# Fitting an antibody to a DUF1036 domain surface

A surface that mixes exposed hydrophobic side chains, backbone polar groups and charges of both signs poses a difficult problem: a binder must cover the greasy parts while compensating the polar ones for the water they lose. Here that surface belongs to a DUF1036 domain-containing protein from a Vulcanimicrobiota bacterium, and the binder is an antibody Fv. All structures and outcomes below are predictions of a computational model, and real binding may differ.

Target sequence: MKLGLITALAALVLGASLYPSPAAAAFTVCNSTTYGVVNVAYAVTWRDSNNQPYGESQGWWAIDPDTCKIILKNDISAYTVYIYAFANSDPTNRWWGGTNNYCLDPHLKFLYHGDAMDAPCNAGKSFGMRYIDTGSQSTYTYYLYN

Starting antibody: VH: EVKLHQSGAELVNPGASVKISCKAPGYDVTRFYVEWVKQRPGHGLEWIGEILSYYGIINYNEKFKDKATFTADTSSNTAYMQLSSLTSDDSAVYYCAKNSFDYWGQGTTVTVSS VL: DIELTQSPSSMYASLGERVTITCKASQDINNWLNWFQQKPGKSPKTLIYHAAMLDDGVPSRFSGSGSGQDYSLIISSLEFEDMGIYYCLQSDDTTYTFGGGTKLELK

This is the structural model for those sequences.
């Protein structure tokens, strides 16, 4: 990915540290579908130092055809990552999900911390989300296809 | 069925402040966005802003940033909107609503006397 | 801010008539448009979200359509209980905005 990294010239530039690709740690989703705009939400889970589970969900990112968006700007190596997506052109019949239930809000933008794992949902509604195997990498790009 | 419960009607003098409360029995009010909406005759509905207290997130409509202040009190499980420096333009019905506007409070009428 | 222009501002219609209310946005809002109904003396109630999705418990005579900047709420056959004011709301921007409302009255 970043080959010539660094570049220290950067000592001057705020975001440029010695090793720039800064927020390189990220989860990115690309729309490689033919369904027009696709709206994406994520859920992530992790465990704290006492092995207690935590979760967070957030949406929605509208992703134009043949483009990508970063939807989580964190080092994701310790997260278990899930997505749900639906096509503006066919939201009832074309969606991308799975069997991992988390709480999302279908009406508006949202950020649920803790609440993402509620059953039944304290906020939002339960959606079956797709597990994404990131290989425990700190950054990952996922492509939606037809 | 979820119901949001707001404090009662207020009759206040110009220049005063008023604080409207919003409760959601059975829900932790700090764990979802609480939306605040103004309704005046002839002006329809206006979004004032929202608070998600768990994360300390507050978003004001710029039009209301010097008029409204949102807070939430975890111990009483209550969200609040304070309106300051009241004028006749502030006479309205004010609503709180739960994230997604699925559930609305019954409204609080504020009347600013002359 | 994204402006929403509702049309008409008020109208009269007969029972059983097909009613169409429009909402035009000042920019593309990516189907992030909701429709609300407010009956006299009551709080608003969601009818449609994300342009065309019918909310739970809403009669099937209500439908929504549109994309980009142009959206419509349709009542296929007007019932007496449908009197009230209808509002659109966009949530594509971080500042939500409502349309001016459409007052629907029976002839």
């Amino acid at each position: 990915m970043k080959l010539g990294l660094i570049t220290a010239l950067a000592a001057l530039v705020l975001g440029a540290s010695l090793y720039p690709s800064p927020a390189a740690a990220a989860f990115t989703v690309c729309n490689s579908t033919t369904y027009g705009v696709v709206n994406v939400a994520y859920a992530v889970t992790w465990r704290d130092s006492n092995n207690q589970p935590y979760g967070e969900s957030q949406g929605w990112w509208a992703i134009d055809p043949d483009t990508c968006k970063i939807i989580l700007k964190n080092d994701i190596s310790a997260y278990t990552v899930y997505i749900y997506a639906f096509a503006n052109s066919d939201p009832t019949n074309r969606w991308w999900g799975g069997t991992n239930n988390y709480c999302l809000d279908p009406h508006l933008k949202f950020l649920y911390h803790g609440d993402a794992m509620d059953a039944p949902c304290n906020a939002g509604k339960s959606f079956g989300m797709r597990y994404i195997d990131t290989g425990s990498q700190s950054t990952y790009t996922y492509y939606l296809y037809n | 069925e979820v119901k949001l419960h707001q404090s009662g009607a207020e009759l206040v003098n110009p220049g005063a402040s008023v604080k409207i409360s919003c409760k959601a029995p059975g829900y932790d009010v700090t764990r979802f966005y609480v939306e605040w909406v103004k309704q005046r005759p002839g002006h329809g509905l206006e979004w004032i802003g929202e608070i998600l207290s768990y994360y300390g997130i507050i978003n004001y409509n710029e039009k209301f940033k010097d008029k409204a202040t949102f807070t939430a009190d975890t111990s009483s499980n209550t969200a609040y909107m304070q309106l300051s420096s009241l004028t006749s333009d502030d006479s309205a019905v004010y609503y709180c609503a739960k994230n997604s506007f699925d559930y609305w409070g019954q409204g609080t009428t504020v009347t600013v006397s002359s | 801010d994204i402006e929403l222009t509702q049309s008409p501002s008020s109208m009269y219609a007969s029972l059983g008539e097909r009613v169409t209310i429009t909402c035009k946005a000042s920019q593309d809002i990516n189907n992030w448009l909701n429709w609300f109904q407010q009956k006299p003396g009551k709080s608003p109630k969601t009818l449609i979200y994300h342009a065309a999705m019918l909310d739970d418990g809403v009669p099937s005579r209500f439908s929504g359509s549109g994309s980009g900047q142009d959206y419509s709420l349709i009542i296929s056959s007007l019932e007496f209980e449908d009197m009230g004011i209808y509002y659109c709301l966009q949530s594509d921007d971080t500042t939500y905005t409502f349309g001016g409302g459409t007052k629907l009255e029976l002839k």

Numbering is sequential along each chain. Each variant is compared with the parent sequence, the best design up to that point, and a mutation is carried forward only where stated.

## 1. Light-chain Asn31 to Val

Light-chain Asn31, in CDR-L1, rests against target Asn88. With valine here, predicted binding is much weaker. The complex can no longer be modelled with confidence, so no contacts are available to explain the loss.

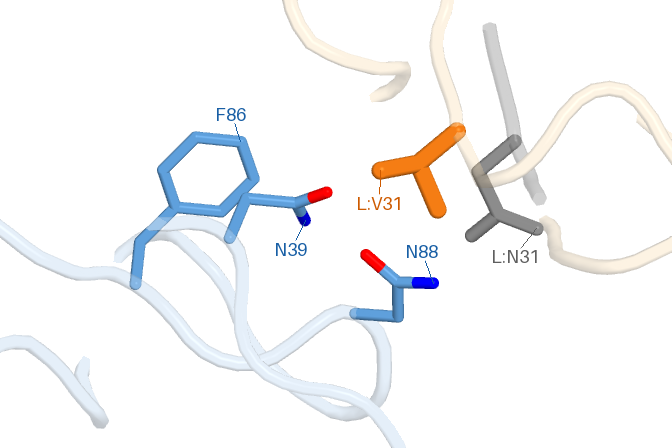
Light-chain Asn31 (gray) to Val (orange), with target Asn39, Phe86 and Asn88 in blue. Throughout, dashed lines are the polar contacts of just the one model drawn; the discussion ignores those that don't recur across predictions.

## 2. Light-chain Thr94 to Asp

Light-chain Thr94, in CDR-L3, only grazes target Lys109. Aspartate is predicted to improve binding and enters the parent sequence.

Its contact with Lys109 is also marginal, but opposite charges attract at a distance, which may explain the gain. Elsewhere, light-chain Asp55 gains a salt bridge with target Lys125, and light-chain Asn31 loses its packing against target Asn88.

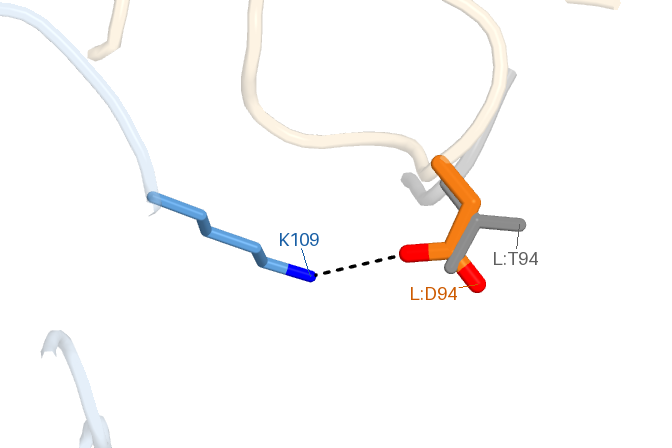
Light-chain Thr94 to Asp, with target Lys109.

## 3. Heavy-chain Tyr33 to Val

Heavy-chain Tyr33, in CDR-H1, has no consistent target contact in the current parent. Predicted affinity falls with valine.

The new side chain just brushes target Leu111, while heavy-chain Lys98 and Tyr103 gain polar contacts with target Asp115 and Asn122, respectively. These changes do not explain the decline.

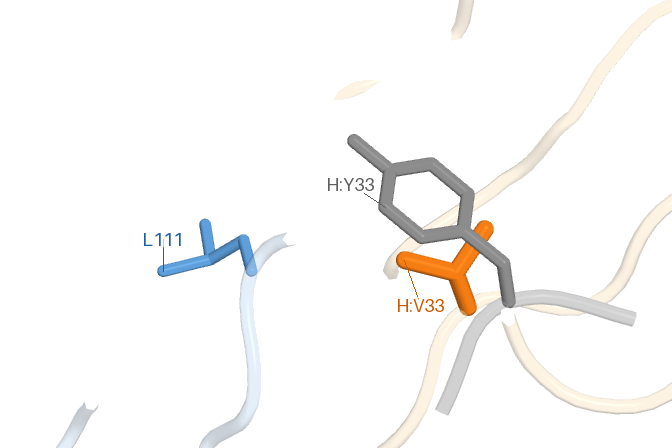
Heavy-chain Tyr33 to Val, with target Leu111.

## 4. Heavy-chain Arg31 to Glu

Heavy-chain Arg31, in CDR-H1, lies against target His113 and hydrogen-bonds to it. The charge reversal is computed to be favorable and is carried forward.

Glutamate still touches His113, but it lacks the hydrogen bond and brings a negative charge close to target Asp115. Both changes would ordinarily be costs, so the contacts leave the benefit unexplained.

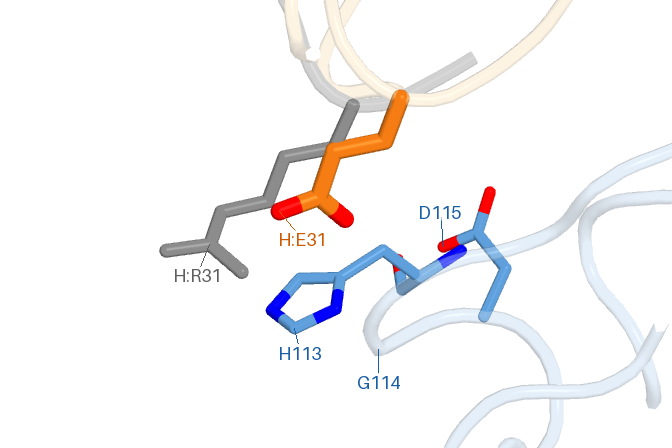
Heavy-chain Arg31 to Glu, with target His113, Gly114 and Asp115.

## 5. Heavy-chain Phe101 to Met

Heavy-chain Phe101, in CDR-H3, makes a hydrophobic contact with target Leu108. Methionine is predicted to impair binding.

It still reaches Leu108, but light-chain Trp32 loses contact with target His107 and Leu108, as does light-chain Tyr49 with target Lys125. A flexible, unbranched side chain may support the surrounding interface less well.

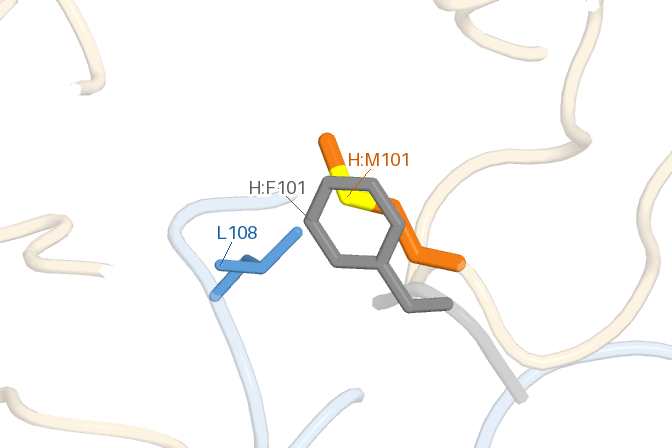
Heavy-chain Phe101 to Met, with target Leu108.

## 6. Light-chain Met53 to Phe

Light-chain Met53, in CDR-L2, leans on target Pro91. Predicted affinity falls sharply when it becomes phenylalanine.

The ring also meets Pro91, and some contacts form elsewhere. However, light-chain His50 loses its hydrogen bond to the target Asn88 backbone, and light-chain Tyr49 parts from target Lys125. The rigid ring probably displaces neighbors that methionine can accommodate.

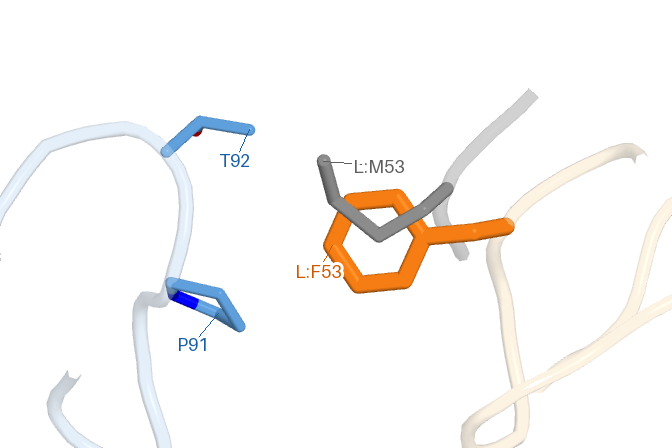
Light-chain Met53 to Phe, with target Pro91 and Thr92.

## 7. Light-chain Tyr49 to Met

Light-chain Tyr49, a framework residue, spans target Pro106, His107 and Lys125. Methionine is computed to be strongly unfavorable.

It touches the same residues, and light-chain Thr46 now meets target His107, but light-chain Asn34 and Asp55 lose their hydrogen bonds to that histidine. The tyrosine ring may help position His107 for its polar partners.

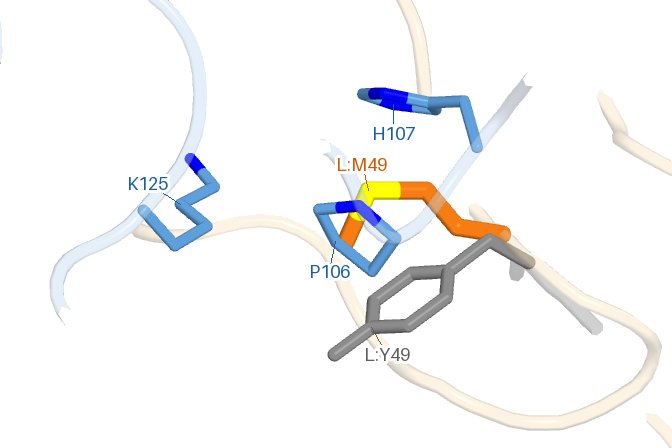
Light-chain Tyr49 to Met, with target Pro106, His107 and Lys125.

## 8. Light-chain Tyr49 to Val

Here a short, branched side chain replaces the ring lying across target Pro106, His107 and Lys125. Predicted binding is far weaker.

Valine retains Pro106 and His107 but misses Lys125, and the hydrogen bond from light-chain Asp55 to target His107 disappears. Hydrophobicity without the ring's shape appears insufficient.

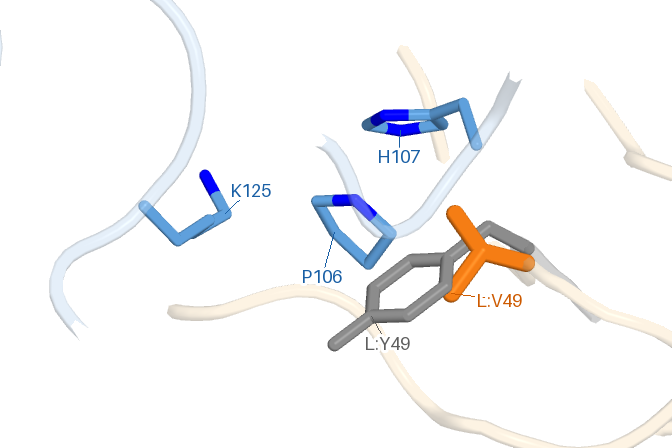
Light-chain Tyr49 to Val, with target Pro106, His107 and Lys125.

## 9. Light-chain His50 to Leu

Light-chain His50, in CDR-L2, touches target Phe86 and hydrogen-bonds to the backbone and side chain of target Asn88. The leucine variant has weaker predicted binding.

Leucine preserves the Phe86 contact, but its side chain cannot form hydrogen bonds, which likely accounts for the cost.

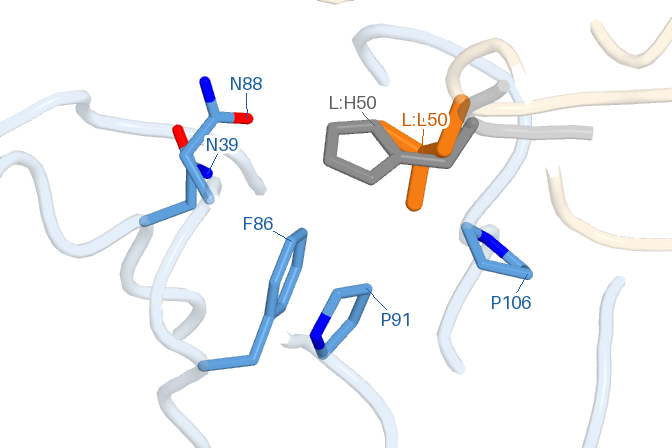
Light-chain His50 to Leu, with target residues including Phe86 and Asn88.

## 10. Light-chain His50 to Asn

A smaller polar residue now replaces the histidine that bridges target Phe86 and Asn88. This mutation is predicted to impair binding severely.

Asparagine touches Phe86 but makes no hydrogen bond to Asn88, although light-chain Asn31 settles against that residue. It may fare worse than leucine because it loses the same bonds while offering less nonpolar surface.

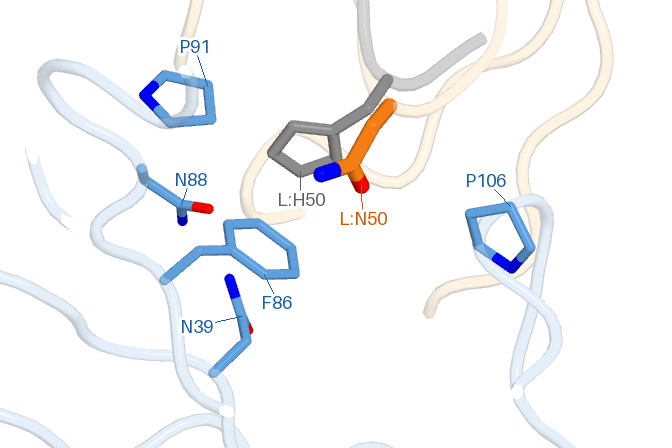
Light-chain His50 to Asn, with target residues including Phe86 and Asn88.

## 11. Light-chain Tyr49 to Thr

This variant puts a small hydroxyl-bearing residue where tyrosine covers target Pro106, His107 and Lys125. Predicted affinity falls steeply.

Threonine reaches only His107. Light-chain Asn34 and Asp55 lose their hydrogen bonds to it, and light-chain His50 loses its bond to the target Asn88 backbone. A hydroxyl group apparently cannot stand in for the ring.

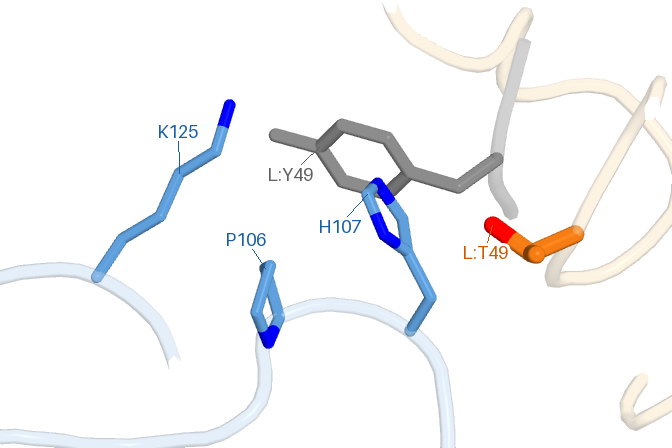
Light-chain Tyr49 to Thr, with target Pro106, His107 and Lys125.

## 12. Heavy-chain Leu52 to Asn

Heavy-chain Leu52, in CDR-H2, sits against Leu111 in a target strand. With asparagine, predicted binding is stronger, and this variant becomes the parent sequence.

The amide hydrogen-bonds to the Leu111 backbone. Heavy-chain Glu31 also gains hydrogen bonds to the backbone of target His113 and Asp115. These links plausibly outweigh the loss of heavy-chain Tyr54's hydrogen bond to target His113 and light-chain Trp32's contact with target Leu108.

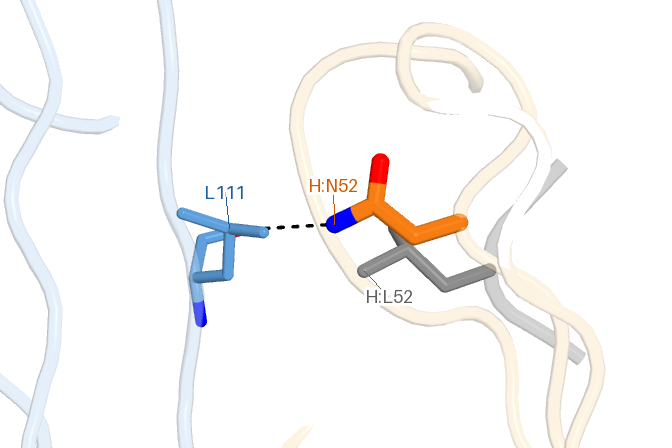
Heavy-chain Leu52 to Asn, with target Leu111.

## 13. Heavy-chain Phe101 to Leu

Leucine replaces the phenyl ring that meets target Leu108. Predicted affinity is essentially unchanged.

The Leu108 contact persists, though light-chain Trp32 no longer touches target His107. Taken with the methionine variant, this suggests that compact hydrophobic bulk matters here more than aromaticity.

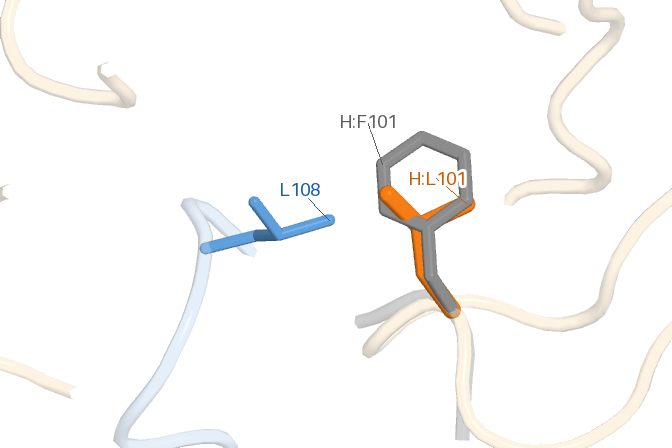
Heavy-chain Phe101 to Leu, with target Leu108.

## 14. Light-chain Tyr96 to Met

Light-chain Tyr96, in CDR-L3, also borders target Leu108. The mutation is computed to be about neutral.

Methionine keeps that contact, and light-chain Trp32 regains its own with Leu108. Either side chain seems to provide adequate nonpolar cover.

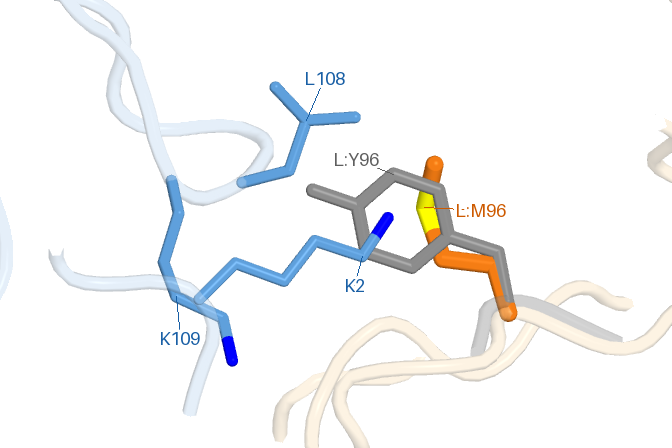
Light-chain Tyr96 to Met, with target Lys2, Leu108 and Lys109.

## 15. Light-chain Asp94 to Glu

In the current parent, light-chain Asp94 forms a salt bridge with target Lys109. Lengthening it to glutamate leaves predicted binding much the same.

Glutamate has only a glancing contact with the lysine. As in variant 2, negative charge nearby may count for more than a close ion pair.

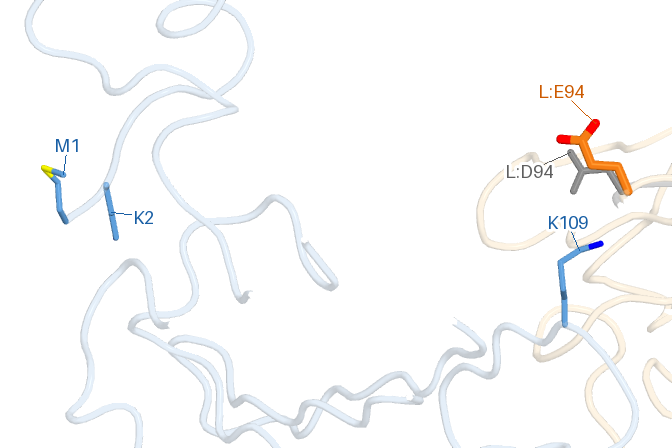
Light-chain Asp94 to Glu, with target Met1, Lys2 and Lys109.

## 16. Heavy-chain Phe32 to Tyr

Heavy-chain Phe32, in CDR-H1, lies against target Tyr112. Predicted affinity holds roughly steady with tyrosine. The ring keeps its contact, and the added hydroxyl appears to find no target partner.

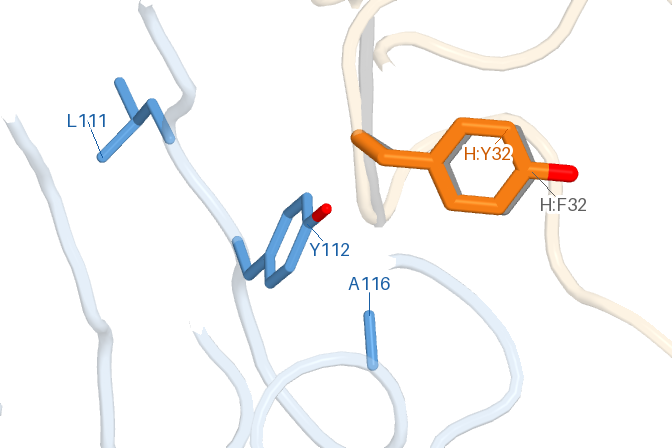
Heavy-chain Phe32 to Tyr, with target Leu111, Tyr112 and Ala116.

## 17. Light-chain Tyr49 to Ile

Isoleucine takes the place of the tyrosine contacting target Pro106, His107 and Lys125. The change is computed to be highly unfavorable.

Like valine, it meets Pro106 and His107 but not Lys125. Heavy-chain contacts with target Phe110, Tyr112 and Ala116 are also lost. The disrupted contacts vary among the replacements at this position, so the missing broad ring is the likeliest common cause.

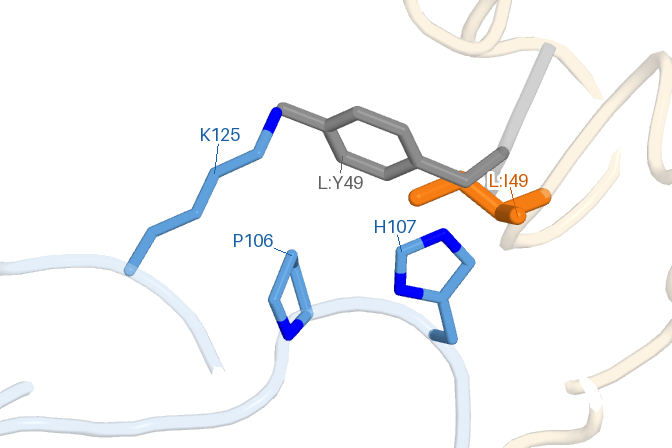
Light-chain Tyr49 to Ile, with target Pro106, His107 and Lys125.

## What this target wants from a binder

The best design is variant 12, which combines light-chain Thr94 to Asp with heavy-chain Arg31 to Glu and Leu52 to Asn. Its interface is confidently modelled, and its predicted binding is much stronger than that of the starting antibody.

Final antibody: VH: EVKLHQSGAELVNPGASVKISCKAPGYDVTEFYVEWVKQRPGHGLEWIGEINSYYGIINYNEKFKDKATFTADTSSNTAYMQLSSLTSDDSAVYYCAKNSFDYWGQGTTVTVSS VL: DIELTQSPSSMYASLGERVTITCKASQDINNWLNWFQQKPGKSPKTLIYHAAMLDDGVPSRFSGSGSGQDYSLIISSLEFEDMGIYYCLQSDDDTYTFGGGTKLELK

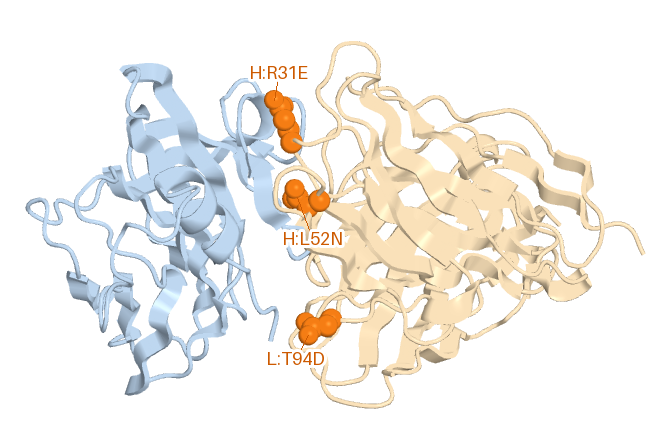
The final complex, with the target in pale blue, the antibody in pale orange and the mutated side chains as orange spheres.

On the light chain, the predictions favor preserving the residues that meet the target's loops. These are Tyr49 against target Pro106, His107 and Lys125, His50 between target Phe86 and Asn88, flexible Met53 beside target Pro91, and Asn31 near target Asn88. They also favor an acid, of either length, at light-chain position 94 near target Lys109.

On the heavy chain, they favor asparagine at position 52 to hydrogen-bond with the target Leu111 backbone, and glutamate over arginine at position 31. Around target Leu108 there is some freedom in the hydrophobic cover: phenylalanine or leucine at heavy-chain position 101, and tyrosine or methionine at light-chain position 96.

The predictions argue most strongly against aliphatic or small residues at light-chain position 49, and against valine at 31, asparagine at 50 and phenylalanine at 53 of the same chain. Leucine at light-chain 50, valine at heavy-chain 33 and methionine at heavy-chain 101 are also disfavored. Several of these retain the original residue's direct contacts, so a replacement should also be judged by what happens to its neighbors.